Single mutations in a minibinder designed against PtsN

The target is the bacterial PTS IIA-like nitrogen-regulatory protein PtsN.

Target sequence: MKFTELLTPQTLRQGMISSSKKRVFESIARIVEEQLPMENGEQYCFDCLFNREKLGNSGLGGGVAMPKGRLPQGTKPIGVFIQLETPIEYDAADKRDVDLIFAVLIPENMCSDYALCLPKLADYLMDKSLCKQLRSAKSADEIWKIFLHYDQCENEPSESDEEDTPISMPDNAEE

Starting binder sequence: MSRRRYSPEEREEVRRRLVRFLRERGYDEVADQAERAFRKSVEDLKELMVRIFDLSDPIIKENLPLVAALKDIIEMLEEQ

The two are predicted to dock like this:
């Protein structure tokens, strides 16, 4: 699964100022409504994100969160990535304030497929090198290029199969 | 696209493992739903999968093969 299957350049925000988790969810809902063909999409998306968050905090640790919500049938999956200029209180399990937020909204008829994909995507999002690059980005265009580059490395395992020799570790490593 | 077939006994084992997994993590209501859904219909299993989707991604990751097995069972039963 690739980040850029969910994201577009239009769903990225760099250096966003927000004061709370609720306000960030409101911003996410507005961004998603810009991409949805439905009339009341902002309220629908906010309610889905907020109600799902009550079932369990979406903080992944390390200042990263991946909130999720459901979209109506017949829409497409949408991702929103926000780099906050100042971390916000999130009540994440590790007690760290959050500054990187990757929201995922999935049509109800696709939840089965994405239930398997999103945990892996969350694992990739927690990559410390990726997070460091995202925090250092100076524009939404730079964030887009960071995700696009990461997806090329993860999406093409056969191109990184130079380790497809009989031993993935260095030969005769003595260790 | 690649779907494994599950015998009635394999489906029962998936049910038992899934119920245990959910209860151990405090999701008793979802576990009760899982207990019933395997005995009811594919539509009830699909509703269960939506409830599992709502779990936190780190929790789902702890047993991806089990969630994949549920998905495969749903797809197999839908084609019957």
């Amino acid at each position: 699964m690739k980040f850029t299957e969910l994201l577009t350049p239009q769903t990225l925000r760099q250096g966003m100022i927000s004061s709370s988790k609720k306000r960030v969810f409101e911003s996410i809902a507005r961004i998603v409504e810009e991409q949805l063909p439905m009339e009341n999409g902002e309220q629908y998306c906010f309610d889905c994100l907020f109600n799902r968050e009550k079932l369990g905090n979406s903080g992944l640790g390390g200042g990263v969160a991946m909130p999720k919500g459901r979209l109506p049938q017949g829409t497409k999956p949408i991702g929103v990535f926000i780099q906050l200029e100042t971390p916000i209180e999130y009540d994440a399990a590790d007690k760290r304030d959050v500054d990187l937020i990757f929201a995922v909204l999935i049509p109800e008829n696709m939840c089965s497929d994405y239930a398997l994909c999103l945990p892996k995507l969350a694992d990739y999002l927690m990559d410390k090198s990726l997070c460091k690059q995202l925090r250092s980005a100076k524009s939404a265009d730079e964030i887009w290029k960071i995700f696009l580059h990461y997806d090329q490395c993860e999406n093409e395992p056969s191109e990184s199969d130079e380790e497809d020799t009989p031993i993935s570790m260095p030969d005769n490593a003595e260790e | 696209m690649s779907r494994r077939r599950y015998s009635p006994e394999e489906r029962e084992e998936v049910r038992r493992r899934l119920v245990r997994f959910l209860r151990e993590r405090g999701y008793d209501e979802v576990a009760d739903q899982a207990e019933r859904a395997f005995r009811k219909s594919v539509e009830d299993l699909k509703e269960l999968m939506v409830r599992i989707f709502d779990l936190s991604d780190p929790i789902i990751k702890e047993n991806l093969p089990l969630v994949a097995a549920l998905k495969d069972i749903i797809e197999m039963l839908e084609e019957q």

All structures and outcomes described here are computational predictions, and none has been tested by experiment.

Step 1. The mutation D54S is made in helix 3 of the starting binder, which serves as the first baseline. D54 forms a salt bridge with target R70, lies against target R52 and L55, and makes a backbone hydrogen bond to R52. The change is predicted to impair binding severely and is dropped. The variant cannot be placed on the target with confidence. Serine probably gives up both the charge pairing and some packing while offering nothing in their place.

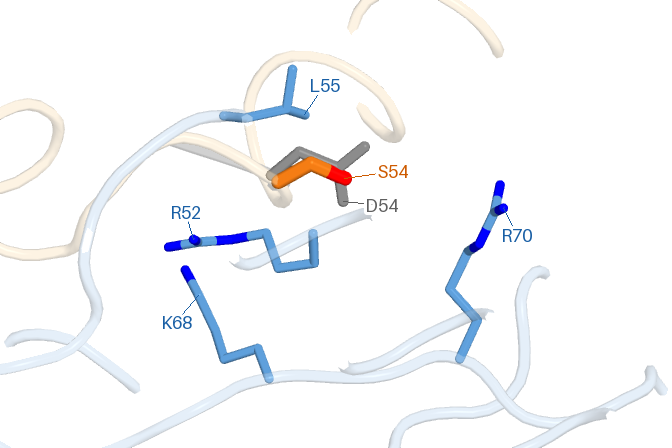
D54S is shown with target R52, L55, K68 and R70, with the old side chain in gray, the new one in orange and target residues in blue. These views use one predicted model apiece and draw its polar contacts as dashes; some don't hold up in repeat predictions, and the text doesn't count them.

Step 2. F53K replaces a helix 3 phenylalanine that sits among target K68, R70, I106, C111, Y114, A115 and L118 and has a backbone hydrogen bond to K68. Predicted binding is greatly impaired, so F53 stays. No reliable arrangement of the complex emerges. The likely cause is that lysine brings a positive charge into a largely nonpolar pocket bordered by the target's own positive K68 and R70.

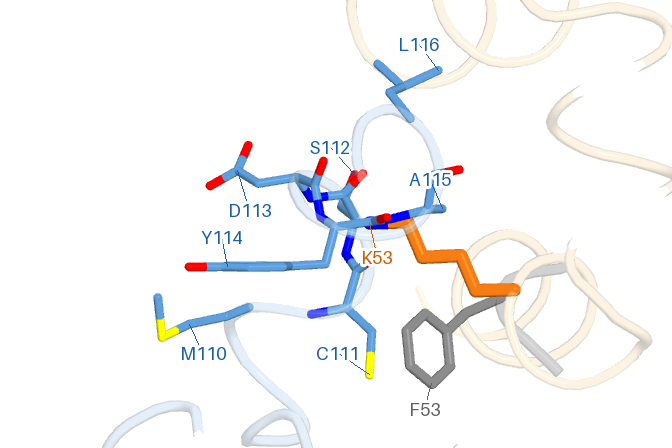
The F53K variant is laid onto the baseline pose, beside target residues M110 to L116.

Step 3. V67N alters a valine in binder helix 5 that rests against target L116. This mutation is predicted to impair binding sharply, and the baseline is unchanged. The binder's position on the target becomes uncertain. Asparagine is close to valine in size but polar, which suggests that this small contact, or the seating of the helix behind it, depends on a hydrophobic side chain.

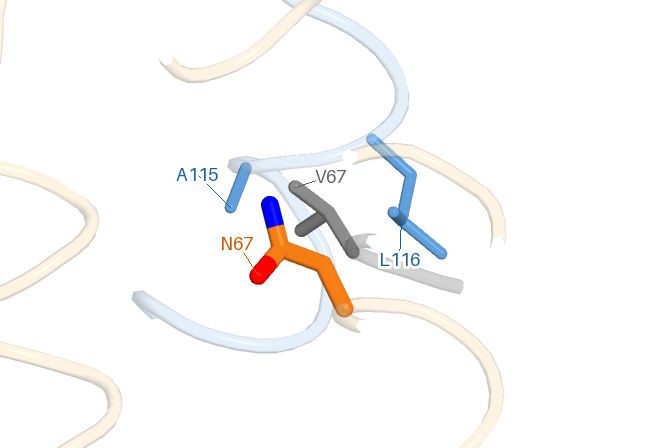
V67N is shown with target A115 and L116.

Step 4. In binder helix 4, D57I replaces an aspartate that forms a salt bridge with target K68 and touches target L118 and P119. The mutation is predicted to improve binding, and the variant becomes the baseline. I57 keeps the contact with P119 and now meets target L60 and M66. These surroundings are mostly nonpolar, so burying a hydrophobic side chain here plausibly gains more than the salt bridge provides.

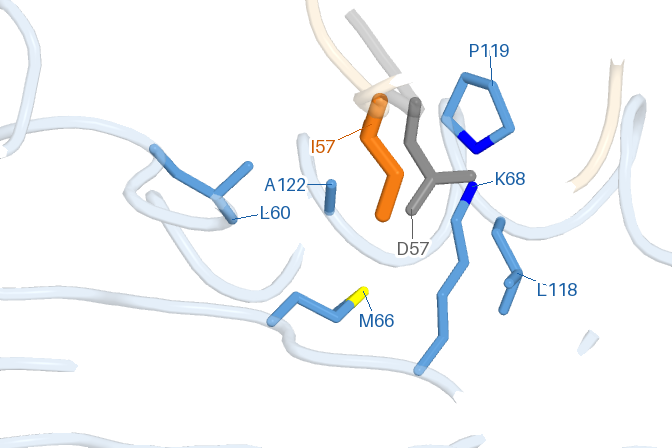
D57I is shown among target L60, M66, K68, L118, P119 and A122.

Step 5. D54W puts tryptophan in place of the binder aspartate that pairs with target R70 and touches target R52 and L55. Predicted binding is about the same, and the baseline keeps D54. W54 retains the backbone hydrogen bond to R52 and spreads across target R52, K68, G69, R70 and C111. Binder V50 shifts from target R70 to C111, while binder F53 and K71 lose contact with target R70 and S112, respectively. The broad surface of the indole ring appears to make up for the missing salt bridge, with no net gain.

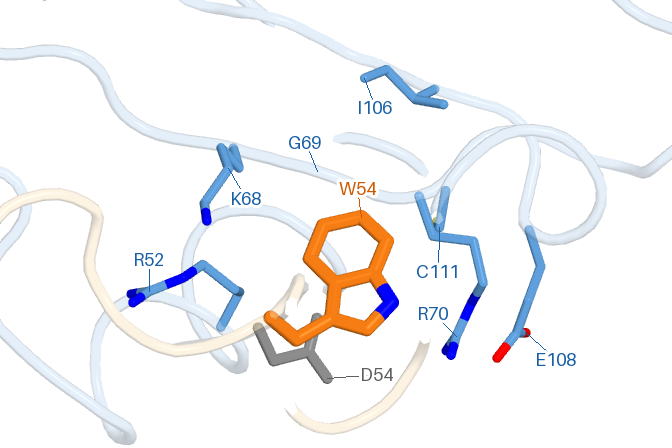
D54W is shown with target R52, K68, G69, R70 and C111.

Step 6. F53I substitutes isoleucine for the binder ring that occupies the pocket formed by target K68, R70, I106, C111, Y114, A115 and L118. It is predicted to impair binding and is not kept. I53 preserves the backbone hydrogen bond to K68 but otherwise reaches only C111 and A115. Binder M49 and V50 pick up target A115 and C111, respectively, and binder K71 loses its salt bridge to target D113. Hydrophobic character alone seems insufficient, as the shorter, branched side chain leaves much of the pocket unfilled.

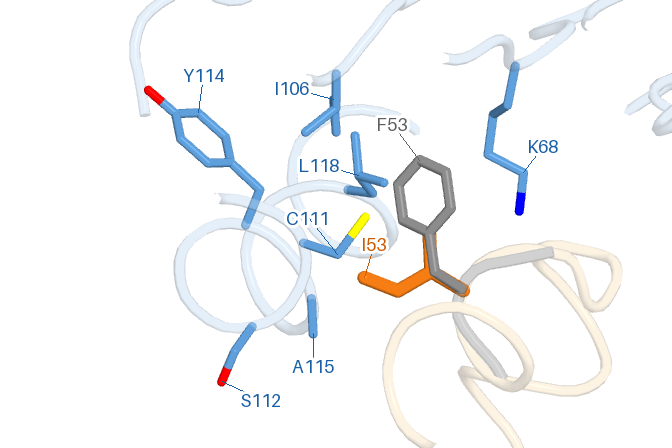
F53I is shown with target K68, I106, C111, Y114, A115 and L118.

Step 7. M1S changes the binder's first residue, which lies in a loop and has no steady contact with the target. Binding is predicted to improve, and M1S joins D57I in the baseline. S1 makes no lasting contact either, so the interface does not explain the result.

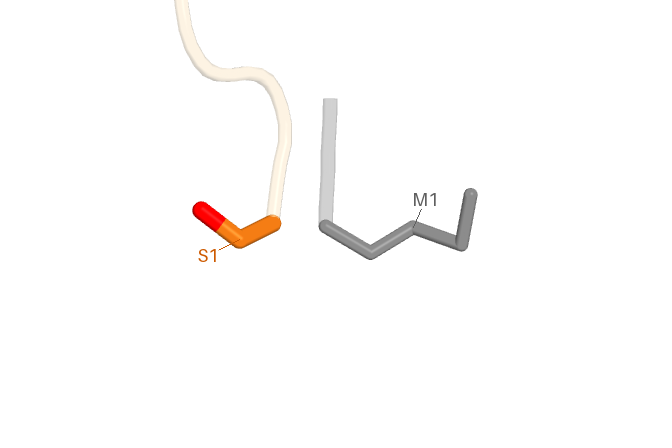
M1S is shown with no target residue near enough to draw.

Step 8. D54E lengthens by one methylene group the binder side chain that lies against target R52 and L55 and pairs with target R70. The prediction is impaired binding, and aspartate is retained. E54 keeps both the salt bridge and the backbone hydrogen bond to R52, but leans on R70 instead of target L55. Binder F53 loses its contact with R70, while binder V50 gains target E108 and C111. The charge is therefore not enough by itself, and the longer side chain may fit less well around the arginine.

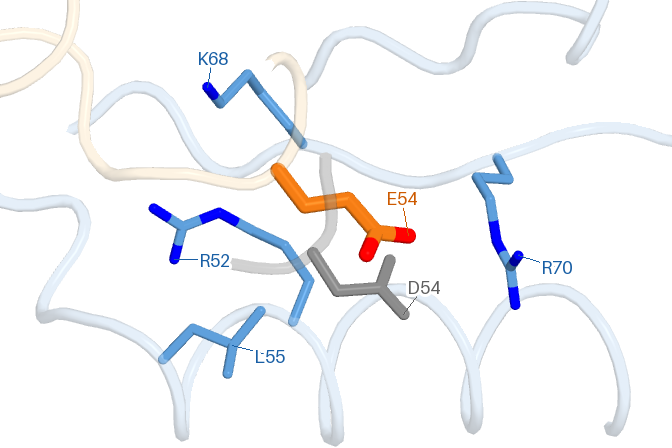
D54E is shown with target R52, L55, K68 and R70.

Step 9. D54N exchanges the same binder aspartate, the partner of target R70, for a neutral amide of similar shape. This change is predicted to impair binding and is set aside. N54 still touches and hydrogen bonds to target R52, but the salt bridge and the contact with target L55 are gone. Binder V50 and F53 also lose touch with R70. A new contact from V50 to target C111 and a backbone hydrogen bond from binder L55 to R52 apparently do not compensate. A side chain this small probably needs its charge to hold R70 against the binder.

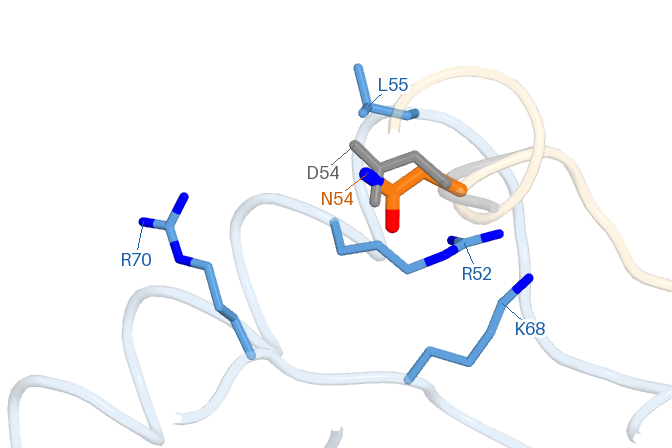
D54N is shown with target R52, L55, K68 and R70.

Step 10. L55W falls in the binder loop between helices 3 and 4, where the leucine engages the target only through a backbone hydrogen bond to K68. With tryptophan, predicted binding is impaired, and the baseline stands. W55 keeps that bond and adds a backbone hydrogen bond to target R52, but its ring finds no target surface to rest on. The contacts do not account for the loss, although the loop may accommodate the extra bulk poorly.

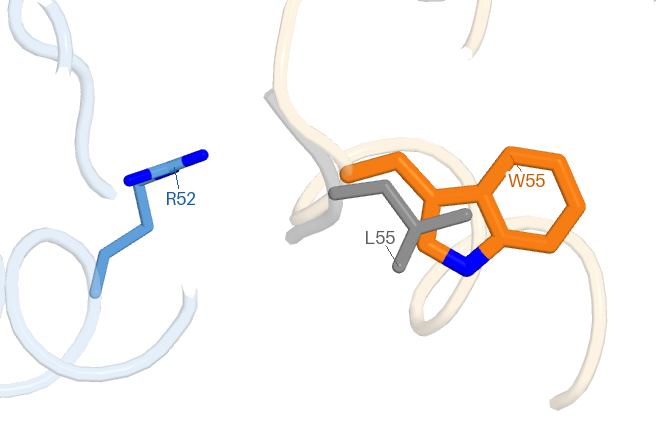
Binder L55W is shown with target R52.

Step 11. K61F replaces a lysine in binder helix 4 that, in the current baseline, touches target P119 and forms a salt bridge with target D123. The mutation is predicted to impair binding, so K61 remains. F61 lies against both P119 and D123. A nonpolar ring beside the carboxylate is probably a poor exchange for a complementary charge.

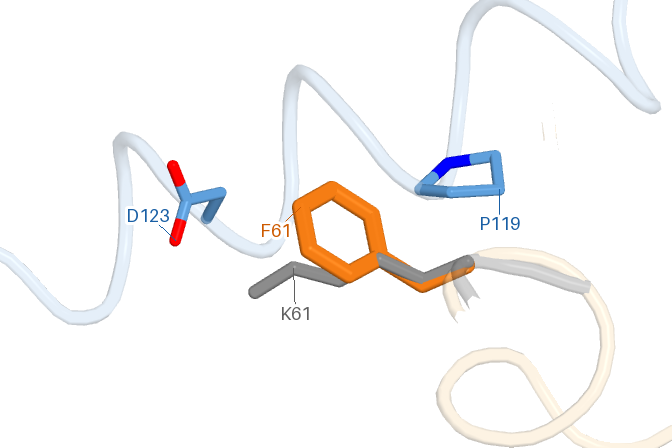
K61F is shown with target P119 and D123, with the baseline binder laid onto the variant's pose.

Step 12. S56Y enlarges a binder loop residue that only grazes target R52, N57 and K68. A large impairment of binding is predicted, and the mutation is discarded. Y56 rests against target N57 and hydrogen bonds to the backbone of target G59. Next to it, binder I57 loses target L60 and meets target K68 and L118. The tyrosine may be making room for itself by shifting its neighbors, but the contacts alone do not explain the size of the effect.

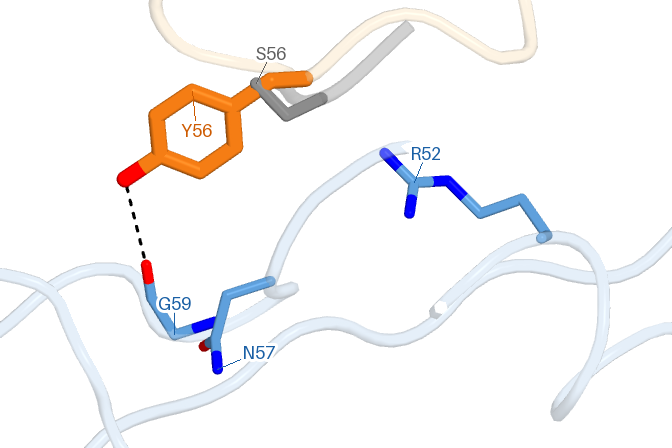
S56Y is shown with target R52, N57 and G59.

Step 13. I60R changes an isoleucine in binder helix 4 that sits against target P119. It is predicted to impair binding strongly and is not carried forward. The variant has no dependable bound pose from which to read contacts. A long, charged side chain probably suits neither the nonpolar proline ring nor the nearby positive charge of target K68, and it could also disturb the binder's own packing.

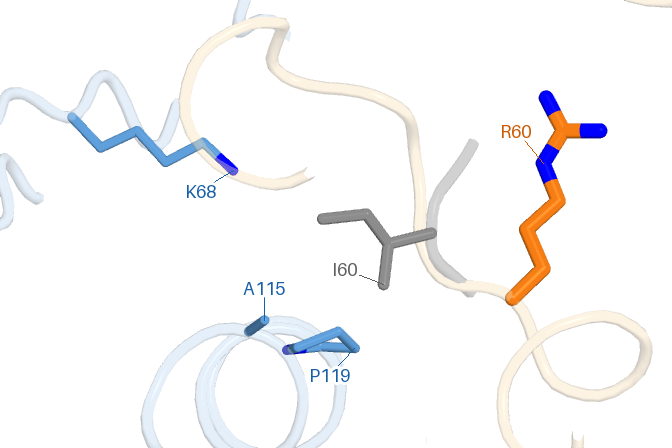
The I60R variant is laid onto the baseline pose, with target K68, A115 and P119.

Step 14. V50L extends a valine in binder helix 3 whose only target contact is R70. Leucine is predicted to improve binding, and it enters the baseline alongside M1S and D57I. L50 stays against R70 and also reaches target E108 and C111. Elsewhere, binder F53 loses target Y114 and binder I57 loses target L60. The longer side chain likely fills space at the rim of the phenylalanine's pocket while leaving the pairing of binder D54 with R70 intact.

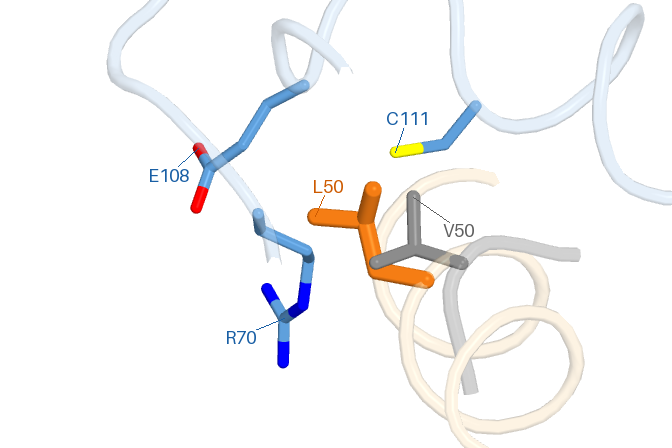
V50L is shown with target R70, E108 and C111.

Step 15. R3N removes a positive charge from the binder's N-terminal loop, where the arginine has no persistent target contact. Predicted binding is essentially unchanged, and R3 is kept. N3 likewise forms no stable contact, consistent with a position outside the interface.

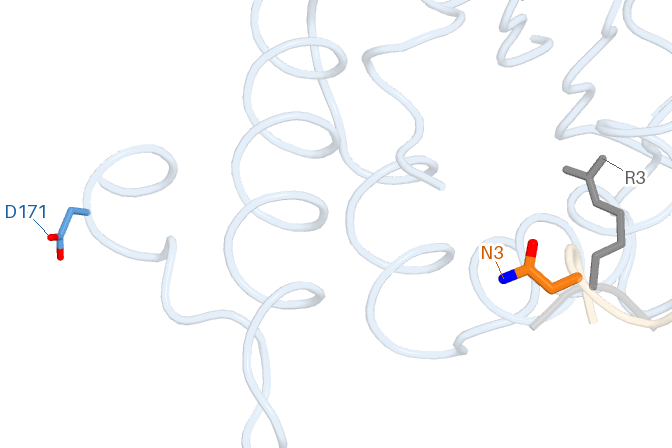
R3N is shown with target D171.

Step 16. I57Y places tyrosine in binder helix 4, where the isoleucine now touches target M66, L118, P119 and A122. The variant is predicted to bind about as well as the baseline, which keeps I57. Y57 covers the same residues, adds target K68 and hydrogen bonds to the backbone of M66, while binder L64 loses contact with P119. The patch seems to accept either an aliphatic or an aromatic side chain, and the added interactions may be offset by the lost packing.

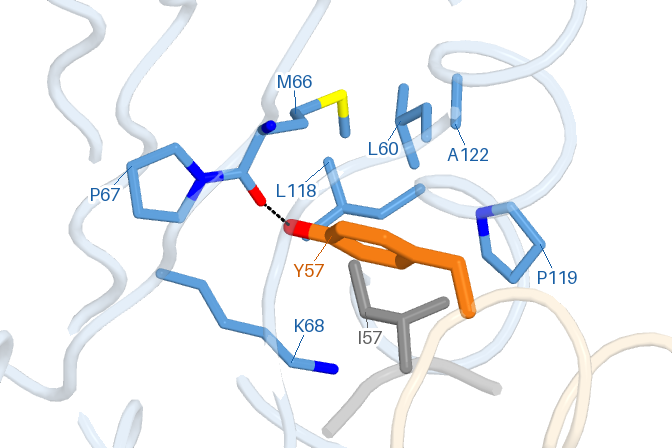
I57Y is shown with target L60, M66, K68, L118, P119 and A122.

The best design of the series carries M1S, V50L and D57I. Together these mutations are predicted to improve binding greatly over the starting design, and the interface is modelled with confidence.

Final binder sequence: SSRRRYSPEEREEVRRRLVRFLRERGYDEVADQAERAFRKSVEDLKELMLRIFDLSIPIIKENLPLVAALKDIIEMLEEQ

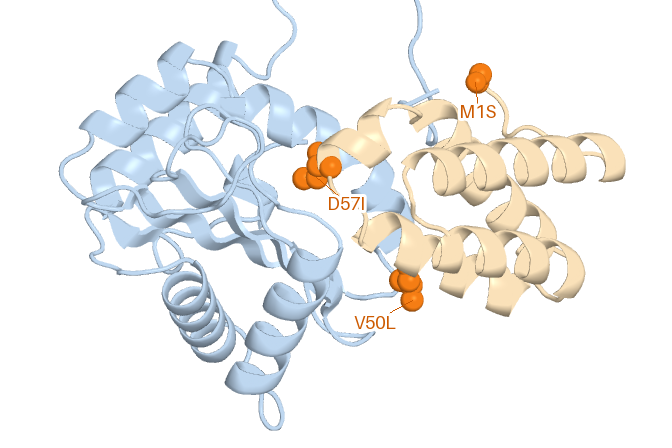
The final complex is shown with the target in pale blue, the binder in pale orange and the side chains that differ from the start as orange spheres.

The predictions favor a binder anchored by helix 3. Phenylalanine at position 53 fills the target pocket lined by I106, C111, A115 and L118, where isoleucine is less suitable and lysine far less so. Leucine is preferred to valine at position 50, reaching from target R70 to E108 and C111. At position 54, aspartate pairs with target R70, and tryptophan does about as well, apparently through broad packing. Glutamate, asparagine and especially serine are disfavored there.

Along binder helices 4 and 5, the predictions favor largely nonpolar side chains facing the target's nonpolar surface: isoleucine or tyrosine at position 57 against target M66 and P119, isoleucine at position 60, and valine at position 67 against target L116. Binder L64 and A68 also cover L116, and binder K71 pairs with target D113, although these positions are not varied here. Lysine is preferred to phenylalanine at binder position 61, opposite target D123. The changes to avoid are charged or small polar residues at the hydrophobic positions and large aromatic residues at binder loop positions 55 and 56, which are predicted to impair binding even though they add hydrogen bonds.